The target is an HNH nuclease domain-containing protein.

Target sequence: MSFTQQELLDNFRYEDGKLFRTTGRNAGKECCVSTGNGYYRISLGNRTMLRHRAIFLMHHGYLPDLVDHVNTIKGDDRIENLREQTVPGNLRNIKYKKGMHVYPSGSKNWQVVFTINRKRVVKGTYDNYEVACSMAKMFRGQLYGIESIQ

Starting binder: SKYSFSELQKRLIKRHLRNMVAEFLKNGIHSKKEMIAMVMNLLKYIISPAKLRIIRRLMKEVLAEQ

Predicted starting complex, target first:
């Protein structure tokens, strides 16, 4: 669930990576509820939103697919530490598009995943992103080469 | 043909397979069994079973060249 920019501006105040309620019974209170994954969340009634996404929307007037932390610290939601991250087209549609993609796997690994006919098949797990990307590129090129011969 | 490859086609396929093997080796994958498994698992979704058996044989030939 998400909010409009105007709803956020009407109900929250931004200060140095933090949001404070400006309306309701909790006016003046900081929004500091943790999601348990290192992120914070805000709420209005029964609707919730990740705090860093709310801060981005409040400042930029639009909400990208992903908002990422420049310094990789998820709780550091200062606007200068937030950047728009474009999900490669392959990642957006992984479950349903044919293709060879690289995804994070755990904290240190990367998976090369082949998706065809809505089926995901893991083609390898690597501890180096550049290796995973090299393998994905090679598989894509050679696979399509063989496909074109038939 | 639906069920086979010409000699030219086989030669071209082997070229692609050799490129895959070179990249496997460059990236620290040295097991022939693993290479065969990875290639076959990729191709089984786009190549008919009859043709896939031929490619498996070609892959074994390529690996024997190493």
């Amino acid at each position: 669930m998400s909010f409009t920019q105007q709803e956020l501006l009407d109900n929250f105040r931004y200060e140095d990576g933090k949001l404070f309620r400006t309306t309701g019974r909790n006016a003046g209170k900081e929004c500091c509820v943790s999601t348990g994954n290192g992120y914070y969340r805000i709420s209005l009634g029964n609707r919730t939103m990740l705090r860093h996404r709310a801060i981005f929307l409040m400042h930029h007037g639009y909400l990208p697919d992903l908002v990422d932390h420049v310094n990789t610290i998820k709780g550091d939601d200062r606007i200068e530490n937030l950047r728009e991250q474009t999900v490669p087209g392959n990642l957006r549609n992984i479950k349903y598009k044919k293709g060879m993609h690289v995804y994070p796997s755990g904290s240190k690994n990367w998976q090369v995943v082949f998706t065809i006919n809505r089926k995901r098949v893991v083609k390898g797990t690597y501890d180096n992103y550049e290796v995973a990307c090299s393998m994905a590129k090679m598989f894509r090129g050679q696979l399509y080469g063989i496909e074109s011969i038939q | 043909s639906k069920y086979s490859f010409s000699e030219l086609q086989k030669r071209l396929i082997k070229r692609h397979l050799r490129n895959m093997v070179a990249e496997f080796l460059k990236n620290g994958i040295h097991s022939k069994k693993e290479m065969i498994a990875m290639v076959m698992n990729l191709l089984k979704y786009i190549i008919s079973p009859a043709k896939l058996r031929i490619i498996r044989r070609l892959m074994k030939e390529v690996l024997a060249e190493q």

All structures and outcomes here are computed, and none has been confirmed by experiment.

## Variant 1

True or false: Q9→Y with I46→M weakens the starting binder's hold on the target.

Prediction: True, binding weakens. In the starting design, the initial template, Q9 hydrogen-bonds to the backbone of target I149, and I46 rests against target L143 and E147. The variant cannot be placed reliably, so its contacts are unknown.

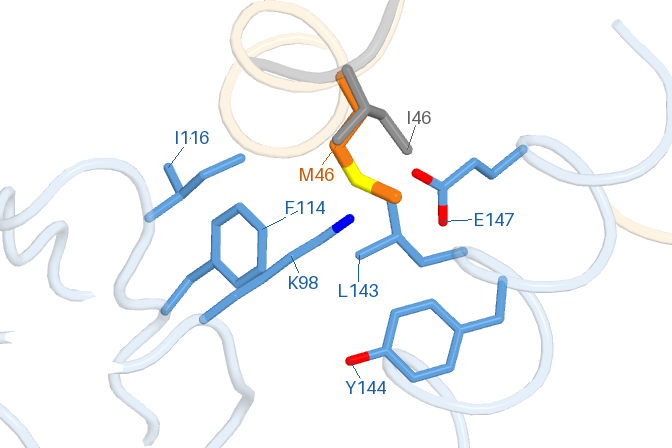
I46→M near target L143 and E147, with the old side chain gray, the new one orange and target residues blue. Each close-up shows one of several predicted models, with close polar atoms joined by dashes; only those that persist from model to model count as bonds in the text.

## Variant 2

Is binding preserved with H16→F and Y45→D?

Prediction: No, it is reduced. Binder H16 hydrogen-bonds to target Q142, and Y45 lies against target I116, K119 and V121. The new pose is uncertain, but phenylalanine cannot make that bond, and aspartate offers little nonpolar surface.

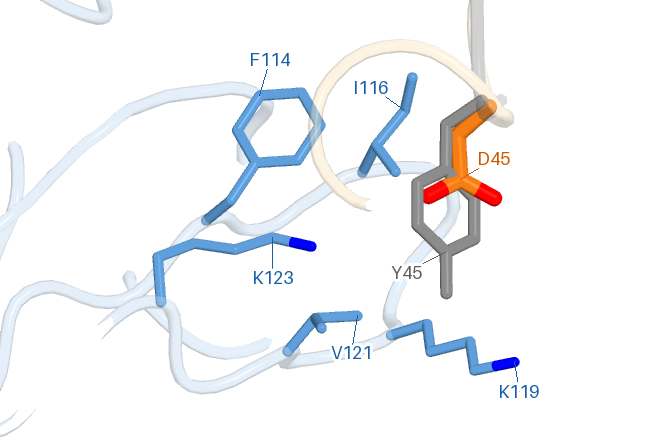
Y45→D beside target I116, K119 and V121.

## Variant 3

Do Q9→D and I13→F compromise recognition of the target?

Prediction: Yes, recognition suffers. Both original residues touch target I149. A charge and a bulky ring may suit that nonpolar spot poorly, though no dependable pose confirms this.

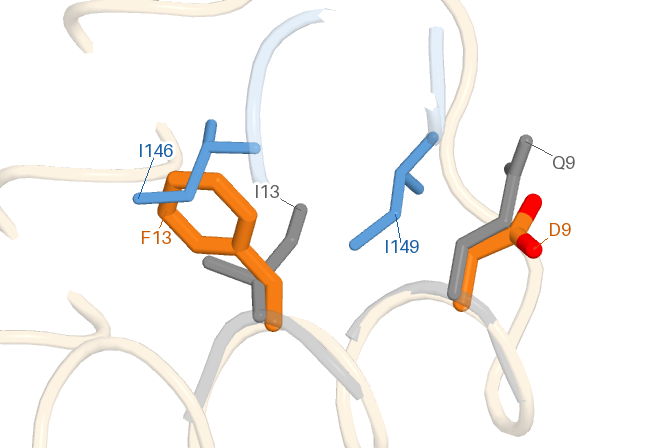
Q9→D and I13→F near target I146 and I149.

## Variant 4

True or false: H16→Y with E23→G makes a weaker binder.

Prediction: False; binding barely shifts, and the template stays. Y16 loses the hydrogen bond to target Q142 but packs there and reaches I149. G23 gives up a hydrogen bond to target S134. The added packing may offset these losses.

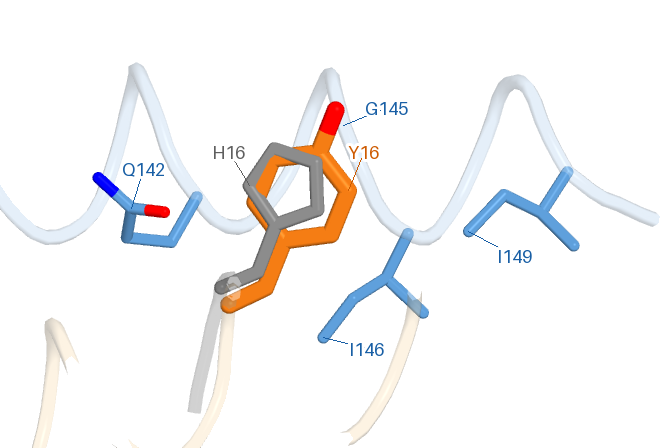
H16→Y among target Q142, G145, I146 and I149.

## Variant 5

Does binding hold up with F24→W and M38→Y?

Prediction: No, it declines. Binder F24 and M38 both meet target F139, and F24 also touches target M135. Larger rings may crowd this patch, but the variant's placement is unresolved.

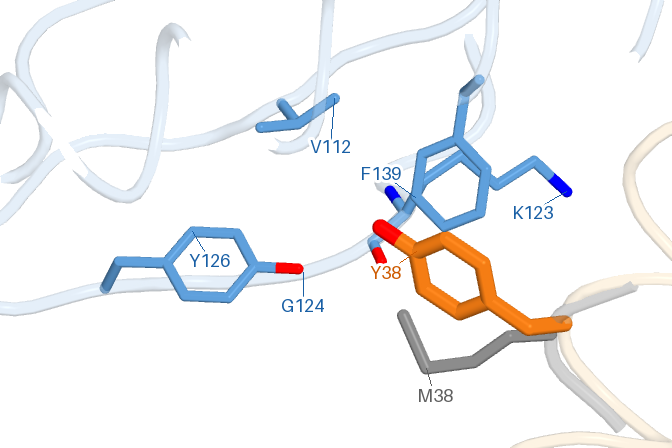
M38→Y near target Y126 and F139.

## Variant 6

Do H16→R and Y45→E compromise recognition?

Prediction: No, recognition improves greatly, and this becomes the template. R16 keeps the hydrogen bond to target Q142 and adds packing against it. E45 leaves target K119, retains I116 and V121, and forms a salt bridge with K123. Both side chains plausibly offer useful reach with a polar tip, though neither is tested alone.

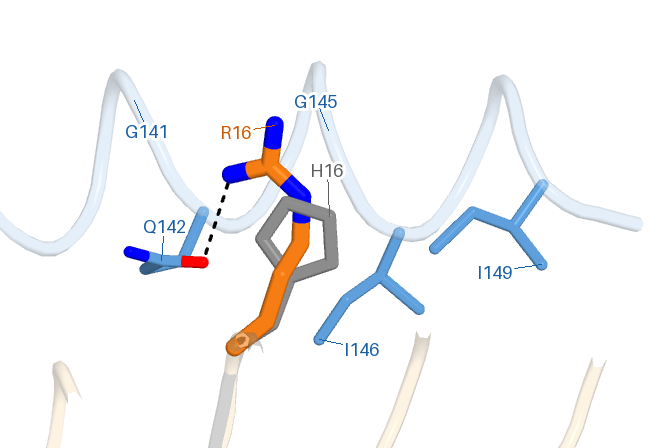
H16→R beside target Q142, G145 and I146.

## Variant 7

True or false: F24→Y with L25→P weakens binding.

Prediction: True, severely. Binder F24 sits against the nonpolar target residues M135, M138 and F139, while L25 has no lasting contact. No reliable pose emerges; proline may disrupt the binder's first helix, and tyrosine's hydroxyl may suit the patch poorly.

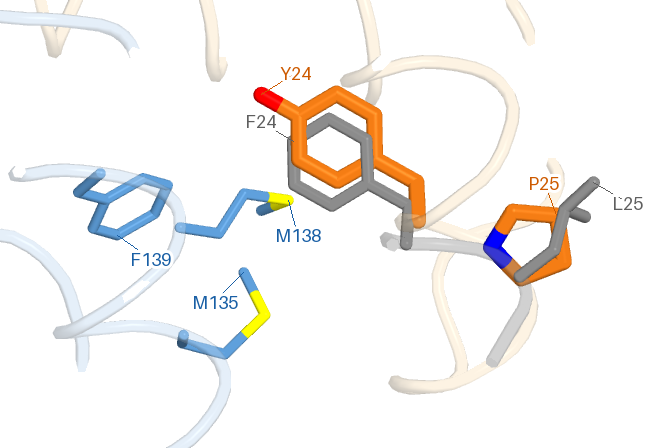
F24→Y and L25→P with target M135, M138 and F139.

## Variant 8

Is binding preserved with R16→L and M20→F?

Prediction: No, it falls sharply. Both original residues meet target Q142. The new contacts are uncertain, but leucine cannot replace arginine's hydrogen bond, and a rigid ring may fit less well than flexible methionine.

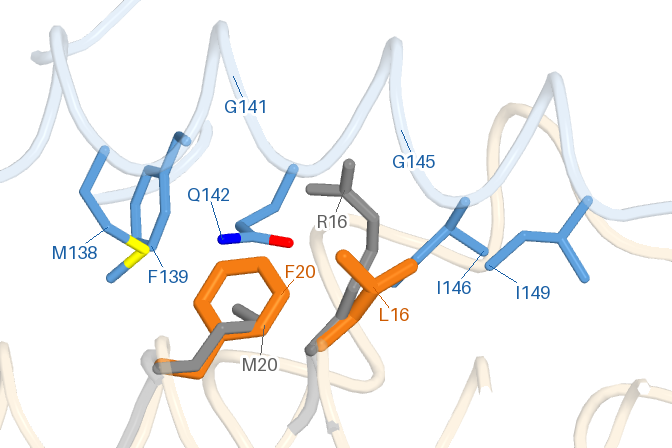
R16→L and M20→F near target M138, F139 and Q142.

## Variant 9

Do E23→G and K44→V impair recognition?

Prediction: No, recognition improves, and both mutations join the template. G23 only grazes target M138, where E23 packs, and binder position 44 brushes target K123 before and after. Binder N27 gains a hydrogen bond to target S134, so the benefit may be indirect, although some packing against target Q142 and Y126 is lost.

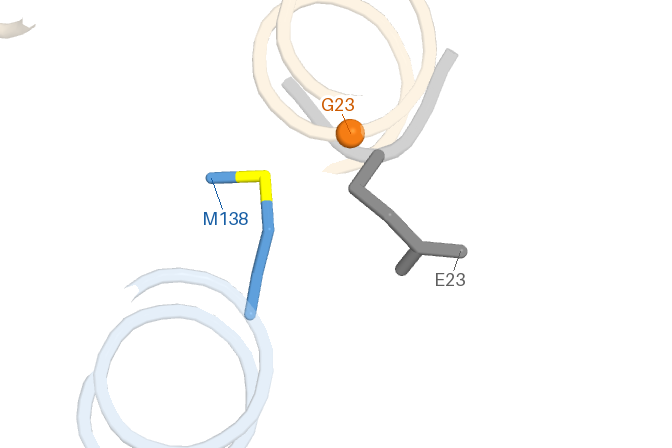
E23→G beside target M138.

## Variant 10

True or false: L12→E with M20→F makes a weaker binder.

Prediction: True, much weaker. E12 still touches target I149, and F20 still meets target M138, F139 and Q142, so the contacts do not explain the drop. Placing a charge against isoleucine may be costly.

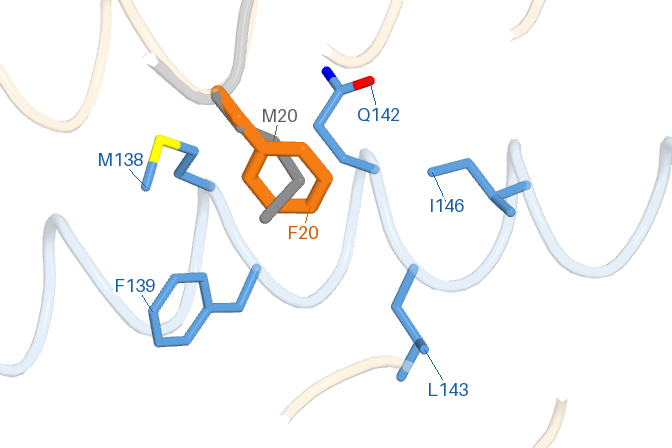
M20→F among target M138, F139 and Q142.

## Variant 11

Is binding maintained with L12→F and N41→Q?

Prediction: No, it is greatly reduced. In the template, L12 touches target I149, and the backbone of N41 hydrogen-bonds to target K123. Both replacements are larger, but without a trustworthy pose the cause stays open.

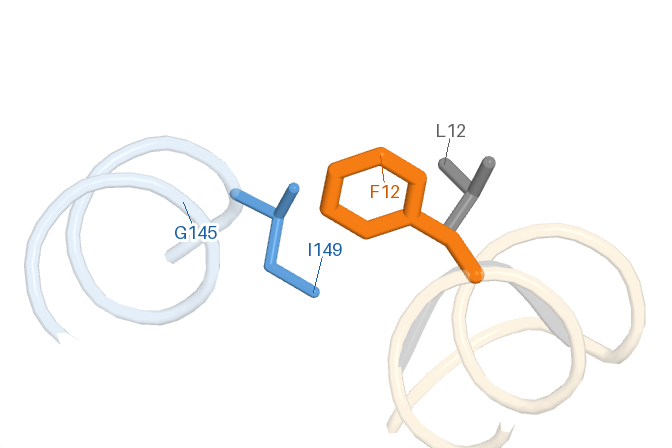
L12→F near target G145 and I149.

## Variant 12

Do I29→W and N41→A compromise recognition?

Prediction: Yes, badly. Binder I29 leans on target M135 from a loop, where tryptophan may be too bulky. Alanine could in principle keep N41's backbone bond to target K123, but the modelled complex is too uncertain to tell.

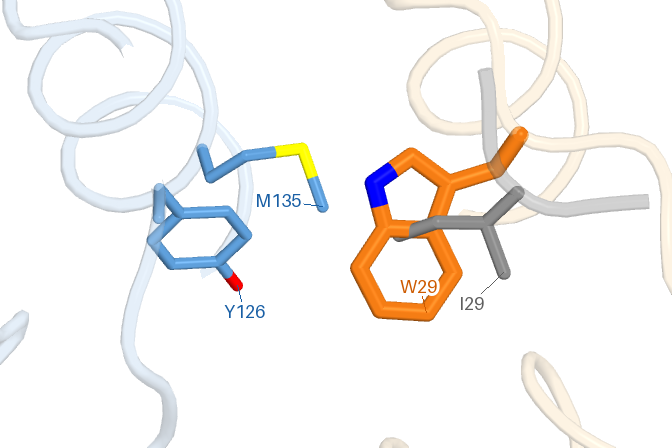
I29→W near target Y126 and M135.

## Variant 13

True or false: V44→Q with I46→Y weakens binding.

Prediction: True, by a wide margin. Q44 loses a faint contact with target K123, while Y46 keeps isoleucine's contacts and adds target F114 and I116. The contacts give no clear cause, though burying a large, hydroxyl-bearing ring may carry a penalty.

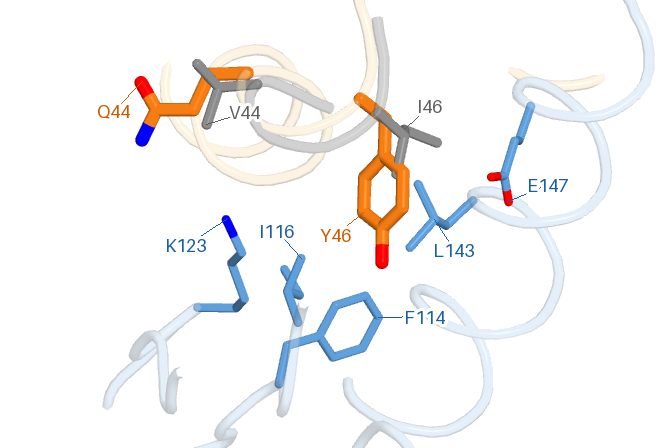
V44→Q and I46→Y with target F114, I116, K123 and L143.

## Variant 14

Is binding preserved with M38→E and L42→R?

Prediction: No, it drops steeply. Both new residues hydrogen-bond to target Y126, but R42 brings a charge against target F139 and L143, leucine's nonpolar partners. The bonds probably fail to repay the cost of shielding charges from water. Contacts with target I116, M135 and I149 are also lost elsewhere.

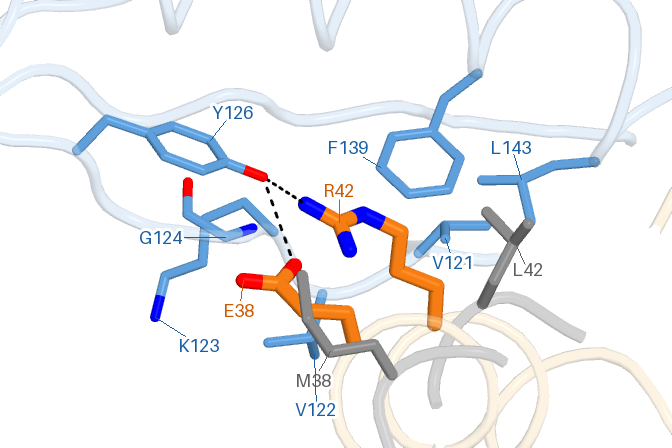
M38→E and L42→R near target Y126, F139 and L143.

## Variant 15

Do N27→S and M38→W impair recognition?

Prediction: Yes, severely. Binder N27 hydrogen-bonds to target S134, while M38 only skims target Y126, M135 and F139. Serine may be too short and tryptophan too large, though the variant's arrangement is unclear.

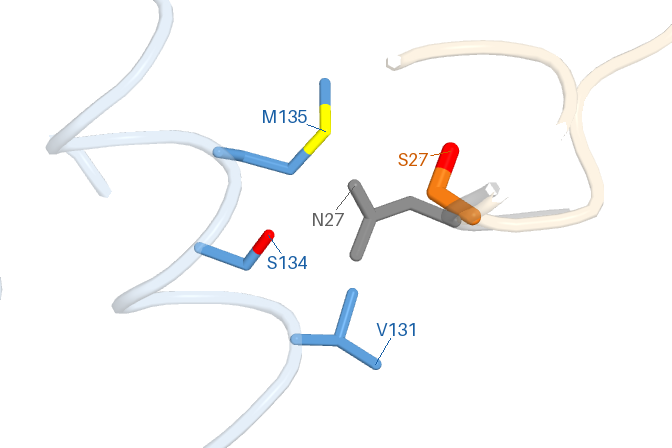
N27→S beside target V131, S134 and M135.

## Variant 16

True or false: I13→L with A22→K makes a weaker binder.

Prediction: False, it binds more strongly and becomes the template. L13 keeps target I149 and adds I146, while K22 makes no stable contact. Binder R16 gains packing on target Q142 and I149, and L42 a backbone bond to target K123, although F24 leaves target F139. Leucine's shape may fit better, but K22 could also contribute.

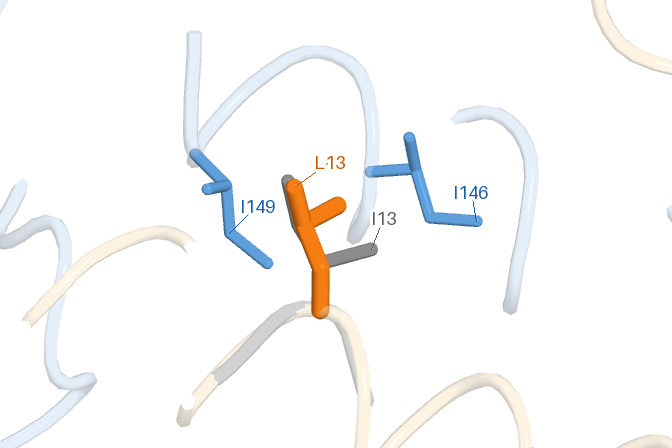
I13→L beside target I146 and I149.

## Variant 17

Does binding hold up with M20→V and L43→W?

Prediction: No, it is far weaker. V20 keeps target Q142 but loses M138 and F139. W43 extends from target I146 to Q142 and L143, while binder F5 and L12 lose contacts with target loops. Valine may leave a gap, or tryptophan may displace the first helix.

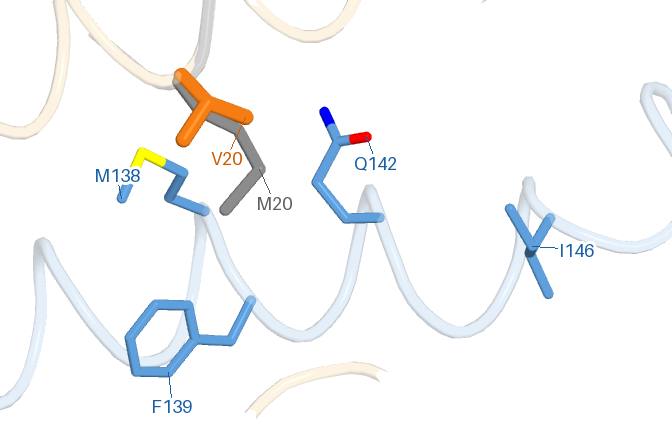
M20→V near target M138, F139 and Q142.

## Variant 18

Do G23→M and I55→W compromise recognition?

Prediction: Yes, markedly. Binder G23 scarcely reaches target M138, and I55, in the third helix, just brushes target I146. Added bulk may disturb the interface or the binder's fold, but there is no reliable pose to check.

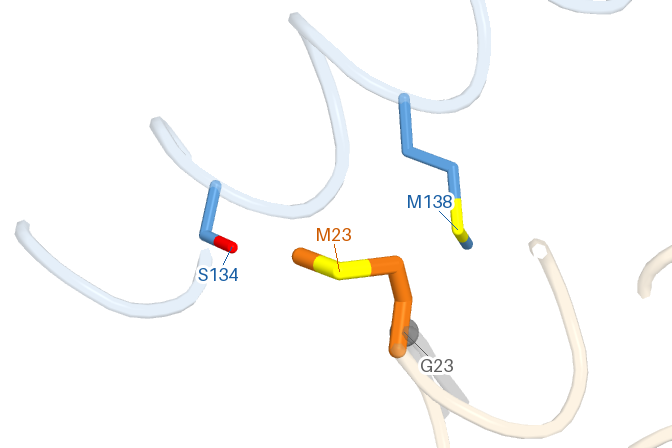
G23→M near target S134 and M138.

## Variant 19

True or false: L8→T with R16→N weakens binding.

Prediction: True, it weakens. T8 loses leucine's contact with target N71. N16 still hydrogen-bonds to target Q142 but no longer reaches G145, I146 or I149, suggesting that packing matters alongside the bond.

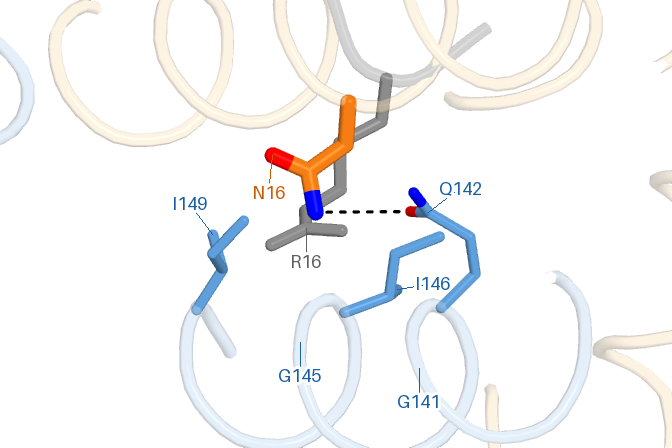
R16→N with target Q142, G145, I146 and I149.

## What this target wants

The best design is variant 16, predicted to bind far better than the start. It carries I13→L, H16→R, A22→K, E23→G, K44→V and Y45→E.

Final binder: SKYSFSELQKRLLKRRLRNMVKGFLKNGIHSKKEMIAMVMNLLVEIISPAKLRIIRRLMKEVLAEQ

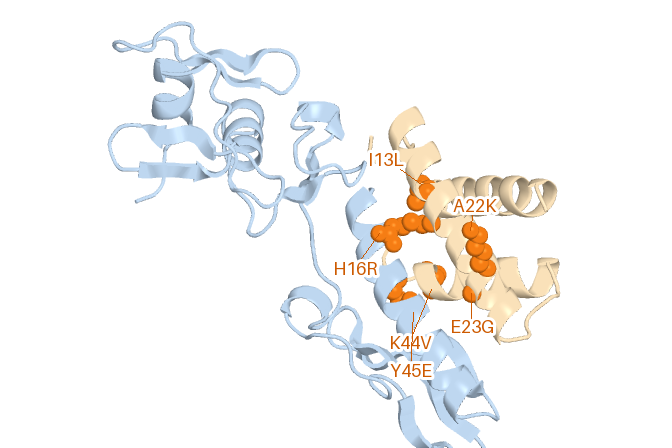
The final complex, with the target pale blue, the binder pale orange and mutated side chains as orange spheres.

The predictions favor moderately sized nonpolar side chains along the target helix running from M135 to I149. Binder L12, L13, M20 and F24 supply them from the first helix, L42 and L43 from the second, and I29 and I46 from loops.

They also favor polar groups with specific partners: a long arginine at binder position 16 that bonds to target Q142 while packing beside it, glutamate at 45 for target K123, N27 for target S134, and Q9 for the backbone of target I149.

Because mutations come in pairs, individual cautions are tentative. The predictions argue against larger aromatic rings at binder positions 12, 20, 24, 29, 38, 43 and 46, charges at 12 and 42, short side chains at 16 and 20, and proline in the first helix. Extra contacts alone do not ensure stronger predicted binding.